# Side-chain choices in a minibinder for an HTH cro/C1-type protein

The target is an HTH cro/C1-type domain-containing protein from Bacillota.

Target sequence: MKNNELNIEIGQRLRNIRIKKNLTQEEMADRICVSCKHYGEVERGKSGFSLENWIRLSTAFHIDLNYLFAGQNTDKIEEDTNFYLIPQQTEDQKMLLQNIFELIEEYAELKK

Starting binder sequence: SSAFQDRVIAAAGLSEEDSKFVKKVMDEGFDVIEELFEKLGIKDEKLYSKAVSKLENAMSILVEAKDFDAMVDLVDRMKSKLNQ

Modelled complex:
Amino acid sequence: MKNNELNIEIGQRLRNIRIKKNLTQEEMADRICVSCKHYGEVERGKSGFSLENWIRLSTAFHIDLNYLFAGQNTDKIEEDTNFYLIPQQTEDQKMLLQNIFELIEEYAELKK
Amino acid sequence: SSAFQDRVIAAAGLSEEDSKFVKKVMDEGFDVIEELFEKLGIKDEKLYSKAVSKLENAMSILVEAKDFDAMVDLVDRMKSKLNQ
């Protein structure tokens, strides 16, 4: 994979993380002492950070670097099922399994 | 599993007619789990056992409450999600 393609994927995942945390590009850039312009270029896949700045970002915002760099989601898709250990799945297939498990848990909670 | 069903039905004190209905609904639910794992190609036995255990826990709670409508609703919604 060419560096540009990797930077685009990492930038998209970084953007997703920032939006989920309800933060602006300026807030992210300020925390790690980079310009907002440079931060924006990284999200668009036109540039990257030094290893030190990636570590600062991960530490400051509790970012999962496995997801960020490799696209591996170790978050609680199904916290009790270790979904990250199953064979490669499309995002739609992961959502189907998760949705059914969450549905079952909803009914388990009805009469607790 | 048949042993699980028998234990839950006996603990709830269900009539013979209700017991037959509950077993049918439970079987339909377990069939959905099997179909899900076939559709996704997942062969992890520990994950499959966990899925079955989650459904068993929910079903035992609903049977104890005698909320048979909720049991049917759960299975119908599981089927709906599987077929989307």
């Amino acid at each position: 994979m060419k560096n540009n393609e990797l930077n685009i994927e990492i930038g998209q995942r970084l953007r997703n993380i920032r939006i989920k945390k309800n933060l602006t590009q300026e807030e992210m850039a300020d925390r790690i002492c980079v310009s907002c312009k440079h931060y924006g270029e990284v999200e668009r896949g036109k540039s990257g950070f030094s290893l030190e700045n990636w570590i600062r970002l991960s530490t400051a915002f509790h970012i999962d670097l496995n997801y960020l760099f490799a696209g591996q989601n170790t978050d609680k898709i199904e916290e009790d099922t270790n979904f990250y250990l199953i064979p490669q799945q499309t995002e739609d297939q992961k959502m189907l399994l998760q949705n059914i498990f969450e549905l079952i848990e909803e009914y388990a909670e009805l009469k607790k | 599993s048949s042993a699980f069903q028998d234990r839950v039905i006996a603990a709830a004190g269900l009539s013979e007619e209700d017991s037959k209905f509950v077993k049918k609904v439970m079987d339909e639910g377990f069939d959905v789990i099997e179909e899900l794992f076939e559709k996704l190609g997942i062969k992890d036995e520990k994950l499959y056992s966990k899925a079955v255990s989650k459904l068993e826990n929910a079903m035992s709670i609903l049977v104890e409450a005698k909320d048979f409508d909720a049991m049917v609703d759960l299975v119908d919604r599981m089927k709906s999600k599987l077929n989307q």

All structures and outcomes here come from computation, not from experiment.

## 1. Positions 36, 58 and 73

The binder takes L to F at position 36, A to E at position 58 and D to T at position 73. L36 contacts target L96, L97 and I100, A58 meets target A108, and D73 hydrogen-bonds to target Y107.

The variant ranks worse than the starting sequence, which remains the working design. No reliable pose emerges, though a charge facing nonpolar A108 is one plausible cost.

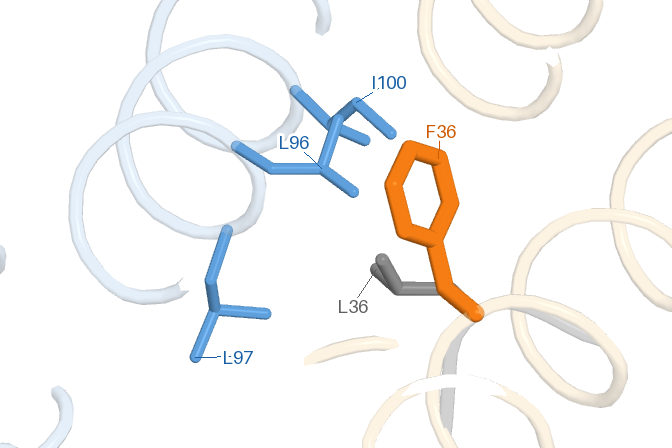
L to F at position 36, overlaid on the earlier pose near target L96, L97 and I100, with the old side chain gray, the new one orange and target residues blue. The close-ups each come from a single predicted structure, whose polar contacts are dashed; a bond that most other predictions lack is treated as absent in the text.

## 2. Positions 58 and 70

The mutations are A to T at position 58, facing target A108, and A to G at position 70, facing target Y107.

Predicted affinity is about the same, and neither is kept. T58 adds contacts with target I104 and Y107 and a hydrogen bond to the I104 backbone, while G70 nearly loses Y107. Gain and loss may cancel.

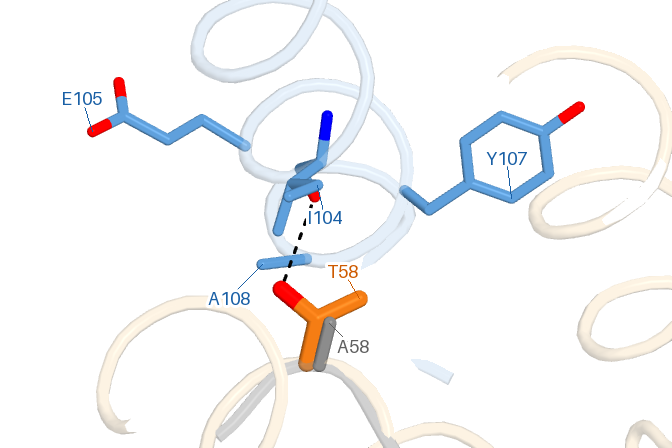
A to T at position 58, with target I104, Y107 and A108.

## 3. Positions 57 and 58

This variant has N to D at position 57 and A to I at position 58. N57 only grazes target A108, while A58 rests against it.

The modelled interaction gets weaker. The pose is uncertain, but isoleucine may be too bulky so close to the target helix.

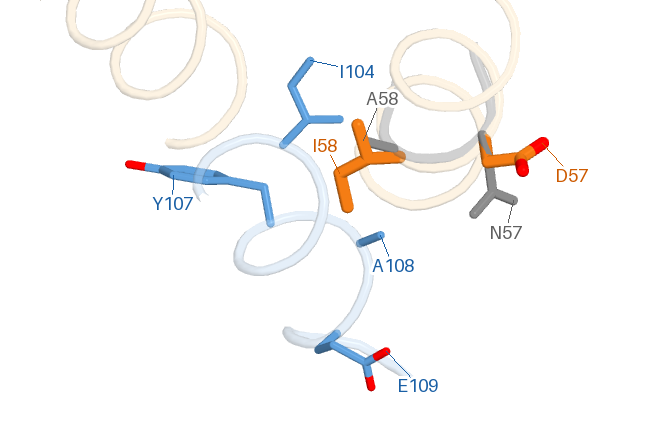
N to D at position 57 and A to I at position 58, overlaid on the earlier pose near target I104, Y107 and A108.

## 4. Positions 46 and 51

Here the binder takes K to Y at position 46, which has no steady target contact, and A to F at position 51, which touches target F101.

The variant ranks better and becomes the working design. In a shifted pose, F51 reaches target L97 as well as F101, while Y46 finds no steady partner. The phenyl ring probably fills hydrophobic space that alanine leaves empty, although its effect is not isolated.

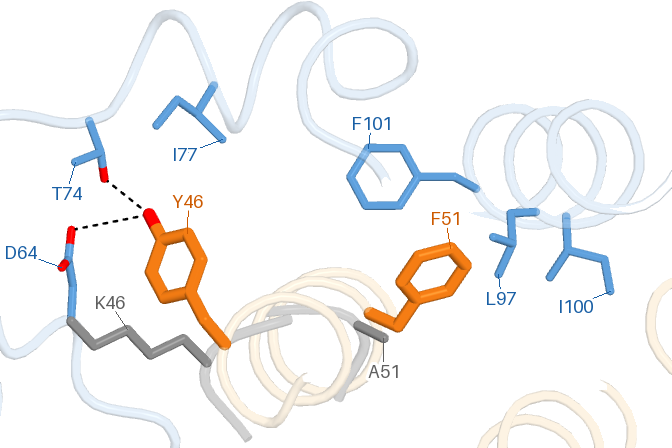
K to Y at position 46 and A to F at position 51, with the old binder overlaid on the new pose and target L97, I100 and F101 shown.

## 5. Positions 36, 46 and 70

The mutations are L to I at position 36, Y to R at position 46 and A to V at position 70. L36 lies against target L96, L97 and I100, Y46 is unpartnered, and A70 meets target Y107.

Predicted affinity falls sharply. Without a dependable pose, contacts cannot explain the loss.

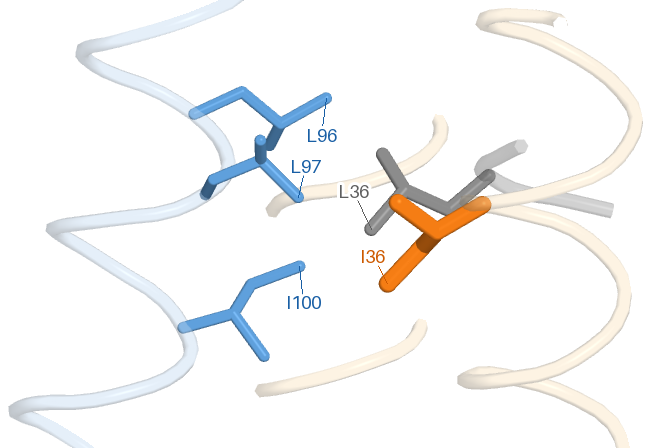
L to I at position 36, with target L96, L97 and I100.

## 6. Positions 50, 54 and 61

This variant carries K to M at position 50, K to A at position 54 and I to L at position 61. K50 brushes target T81 and F101. K54 touches target F101 and I104 and forms a salt bridge with E105, while I61 meets target A108.

It is expected to be a stronger binder, and all three mutations join the working design. The pose shifts, placing M50 against target L51, W54 and F101, and Y46 against target I10 and F69. A54 retains only F101, and L61 keeps A108. The wider hydrophobic contact apparently outweighs losing the salt bridges from binder positions 54 and 77.

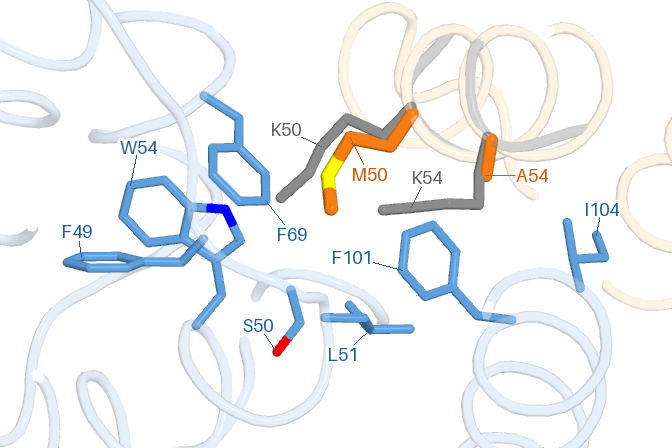
K to M at position 50 and K to A at position 54, with the old binder overlaid on the new pose near target L51, W54 and F101.

## 7. Positions 81 and 82

The binder takes K to E at position 81 and L to F at position 82. K81 lies along target N99, I100 and L103, while L82 skims target L96 and I100.

This variant ranks worse. E81 loses L103, and F82 gains nothing. Lysine's longer hydrocarbon stem may cover this surface more fully than glutamate can.

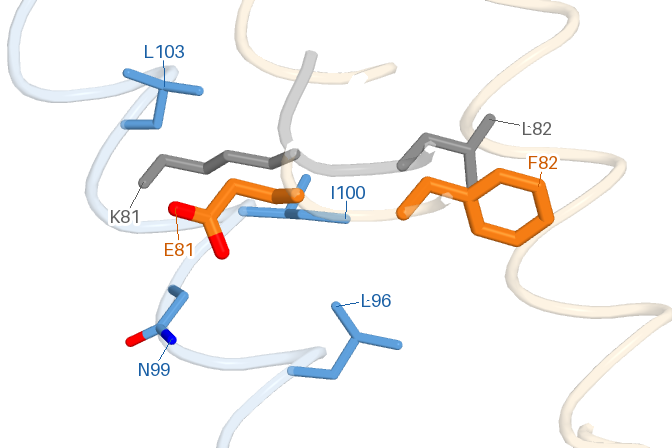
K to E at position 81 and L to F at position 82, with target L96, N99, I100 and L103.

## 8. Positions 36 and 50

The mutations are L to M at position 36, beside target L96, L97 and I100, and M to Y at position 50, beside target L51, W54 and F101.

Predicted affinity falls. M36 keeps the same partners, but Y50 trades L51 and W54 for target I10 and F69, and Y46 loses I10. The two tyrosines may compete for one patch.

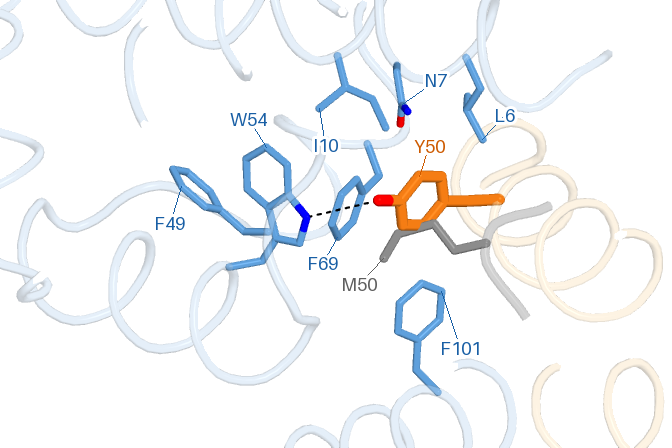
M to Y at position 50, with target I10, W54, F69 and F101.

## 9. Positions 47 and 55

This variant has L to F at position 47, which touches target L51 and L85, and L to Y at position 55, which touches target I104.

It is expected to bind more weakly. F47 contacts target L51, F69 and L97, and Y55 keeps I104, but M50 loses target F101. Larger rings may disturb their neighbours' fit.

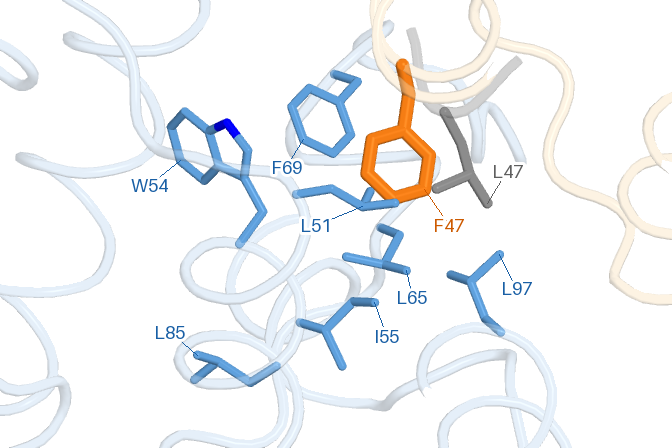
L to F at position 47, with target L51, F69, L85 and L97.

## 10. Positions 58 and 84

The binder takes A to W at position 58, opposite target A108, and Q to F at position 84, which has no steady partner.

The variant ranks far worse and has no trustworthy pose. Tryptophan probably cannot fit where the helices approach so closely.

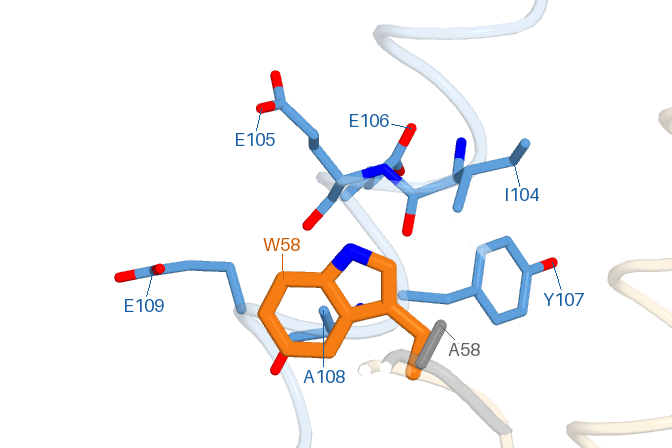
A to W at position 58, overlaid on the earlier pose near target I104, Y107 and A108.

## 11. Positions 74 and 77

The mutations are L to Y at position 74 and R to E at position 77. L74 sits among target L103, I104 and Y107, while R77 touches L103 and hydrogen-bonds to Y107.

The modelled interaction gets much weaker, leaving the pose unresolved. Tyrosine may crowd the site, and glutamate could be repelled by nearby target E106.

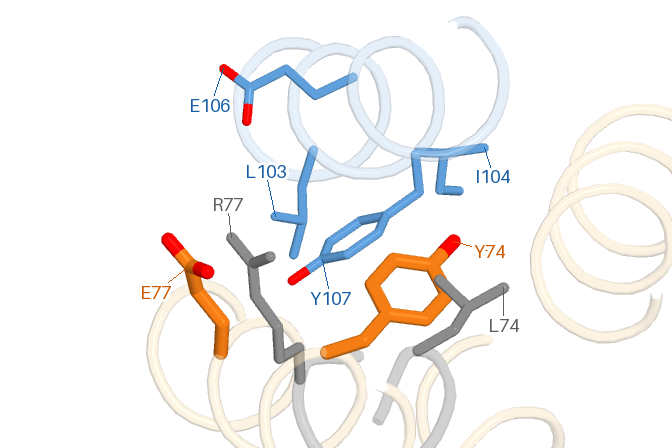
L to Y at position 74 and R to E at position 77, with target L103, I104, E106 and Y107.

## 12. Positions 46 and 58

This variant carries Y to W at position 46, which contacts target L6, I10 and F69, and A to M at position 58, which contacts target A108.

Predicted affinity drops steeply, and no pose is convincing. Either enlargement could be responsible, but the result fits limited room at position 58.

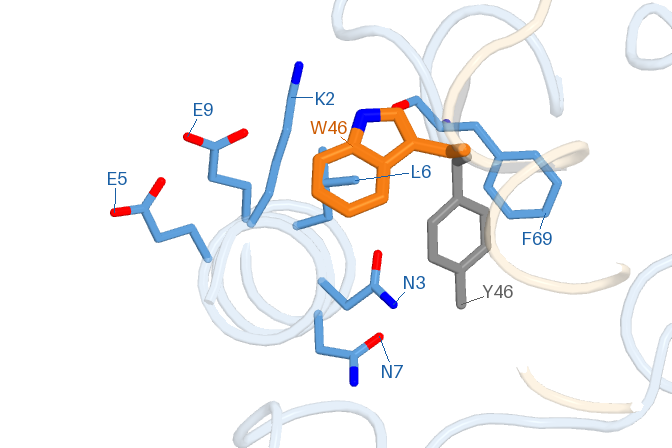
Y to W at position 46, overlaid on the earlier pose near target L6, N7 and F69.

## 13. Positions 40, 50 and 61

The binder takes L to F at position 40, M to A at position 50 and L to K at position 61. L40 meets target Q93 and L97, M50 meets target L51, W54 and F101, and L61 meets target A108.

The variant ranks worse. The pose shifts, F40 exchanges L97 for target L96, and K61 keeps A108. A50 scarcely reaches the target, so lost hydrophobic contact is a likely contributor.

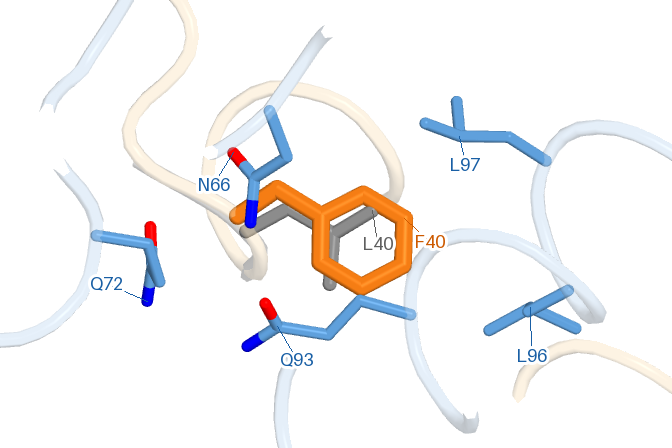
L to F at position 40, with the old binder overlaid on the new pose near target Q93, L96 and L97.

## 14. Positions 46 and 73

The mutations are Y to K at position 46, beside target L6, I10 and F69, and D to P at position 73, which hydrogen-bonds to target Y107.

A weaker binder is predicted. K46 has no steady partner, P73 loses the hydrogen bond, and M50 loses target W54. Proline may also distort its helix.

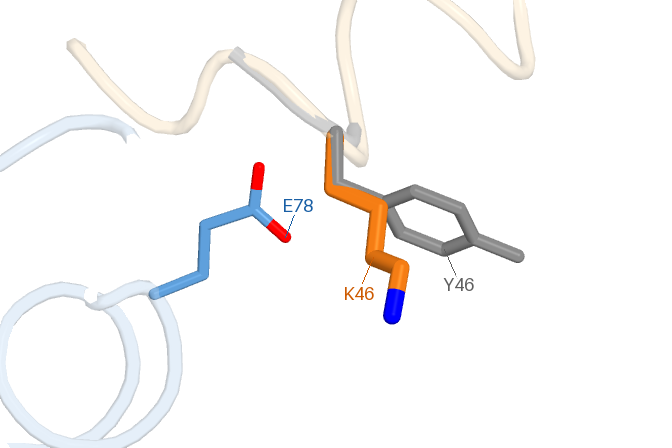
Y to K at position 46, with the old binder overlaid on the new pose and target E78 shown.

## 15. Positions 36 and 46

This variant combines L to M at position 36, against target L96, L97 and I100, with Y to H at position 46, against target L6, I10 and F69.

The modelled interaction weakens. M36 preserves its contacts, but H46 holds none steadily. In the shifted pose, M50 and F51 both lose target L51, suggesting that tyrosine helps seat this whole stretch.

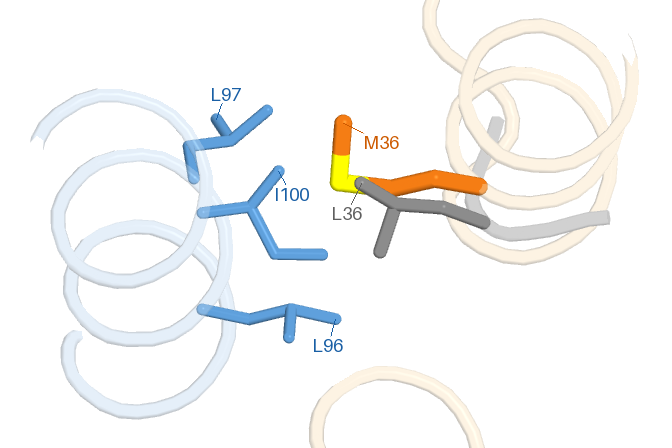
L to M at position 36, with target L96, L97 and I100.

## 16. Positions 46 and 51

The binder takes Y to K at position 46 and F to G at position 51. Y46 touches target L6, I10 and F69, and F51 touches target L51, L97, I100 and F101.

Predicted affinity falls. K46 retains L6 and F69, but G51 makes only faint contact. Binder I33 and F37 now reach F101, apparently without making up for the missing ring.

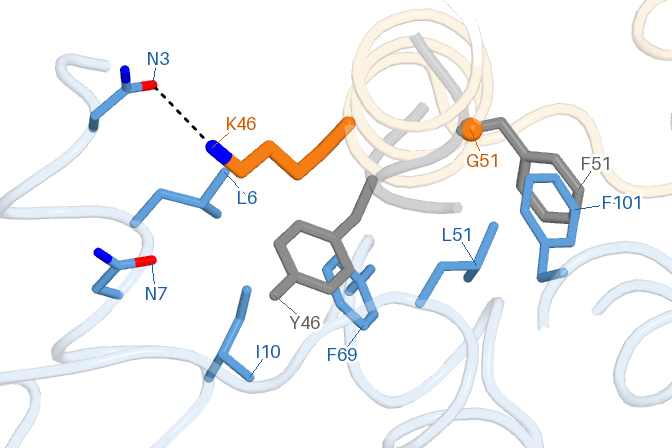
Y to K at position 46 and F to G at position 51, with target L6, I10, L51, F69 and F101.

## 17. Positions 44 and 70

The mutations are D to S at position 44, a loop residue touching target L85, and A to V at position 70, facing target Y107.

The variant ranks far better and becomes the working design. S44 meets target F69, the backbones of binder G41 and K43 hydrogen-bond to target N66, and Y46 hydrogen-bonds to target W54. A small, neutral serine may let the loop settle closer. V70 keeps Y107 and may also contribute, although it appeared in variant 5, which ranked far worse with different accompanying mutations.

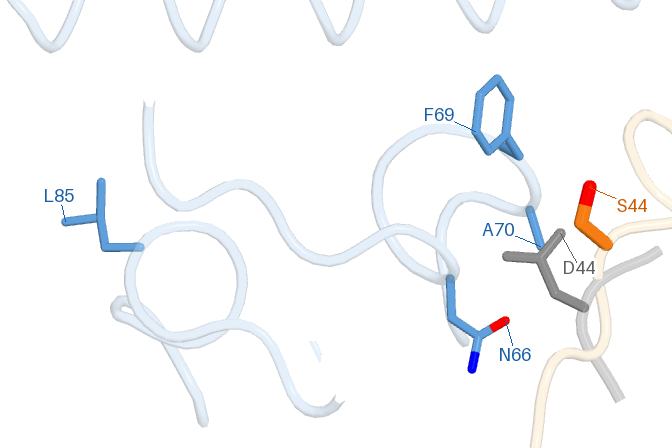
D to S at position 44, with target N66, F69, A70 and L85.

## 18. Positions 73 and 74

This variant has D to F at position 73, which hydrogen-bonds to target Y107, and L to F at position 74, which contacts target L103, I104 and Y107.

It is expected to be a much weaker binder. F74 keeps those partners, but F73 loses the hydrogen bond and hardly reaches Y107. The lost bond and crowding by the rings are both plausible causes.

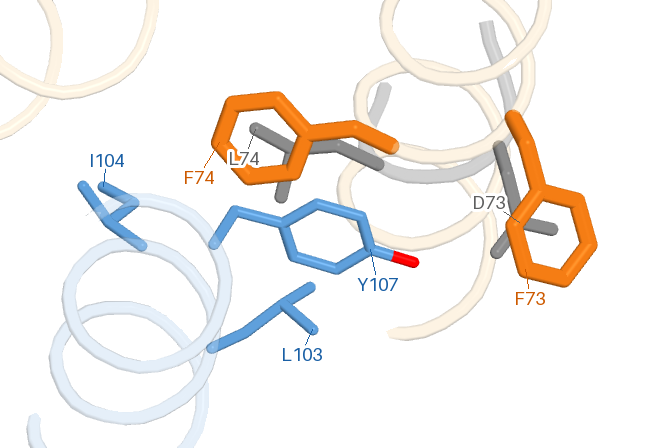
D to F at position 73 and L to F at position 74, with target L103, I104 and Y107.

## 19. Positions 42 and 63

The binder takes I to M at position 42, which touches target L97, and V to A at position 63, which has no steady target contact.

The ranking is essentially unchanged, so neither is kept. M42 meets target Q89 instead, and A63 remains unpartnered, suggesting some tolerance at both sites.

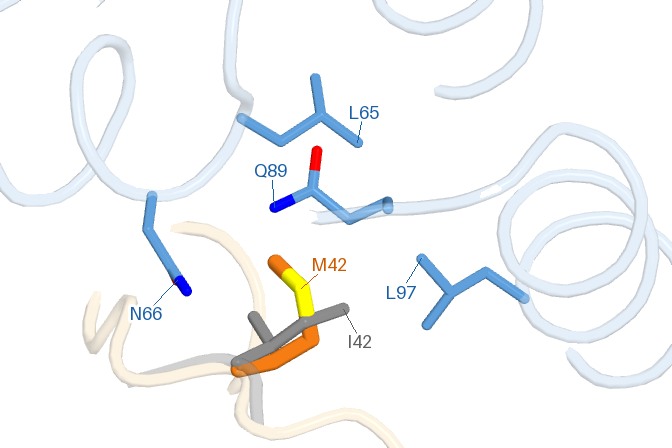
I to M at position 42, with target Q89 and L97.

## What the predictions favor

The best design is variant 17, which ranks far better than the start and has a confidently predicted interface. It carries S44, Y46, M50, F51, A54, L61 and V70.

Final binder sequence: SSAFQDRVIAAAGLSEEDSKFVKKVMDEGFDVIEELFEKLGIKSEYLYSMFVSALENAMSLLVEAKDFDVMVDLVDRMKSKLNQ

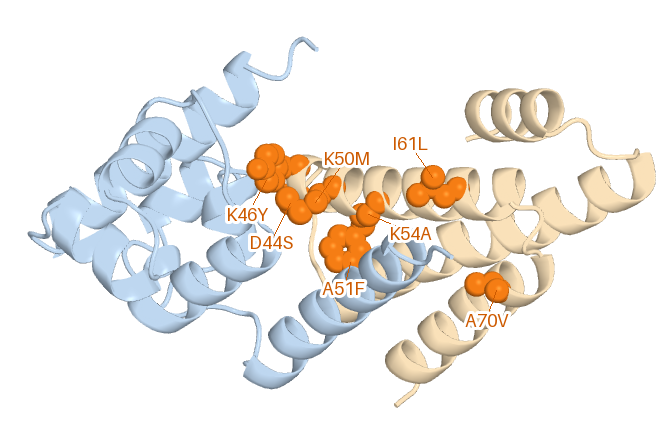
The final complex, with the target pale blue, the binder pale orange and side chains that differ from the start as orange spheres.

The predictions favor a hydrophobic core of well-matched sizes, though every variant combines mutations, so individual preferences are inferred. Binder Y46 covers target I10, W54 and F69, flexible M50 meets target L51 and F101, and aromatic F51 spans target L51, L97 and F101. Leucines at binder positions 36, 40, 47, 55 and 74 complete the surface.

Polar contacts border this core. Small, neutral S44 accompanies the loop's backbone bonds to target N66. Binder D73 and R77 hydrogen-bond to target Y107, with V70 alongside, and K81 lays its long chain across target N99, I100 and L103.

The modelled results argue against anything larger than threonine at binder position 58, rings in place of the interface leucines, and stripping the side chains at positions 50 and 51. They also disfavor replacing binder Y46 or D73, or reversing the charge at positions 77 and 81.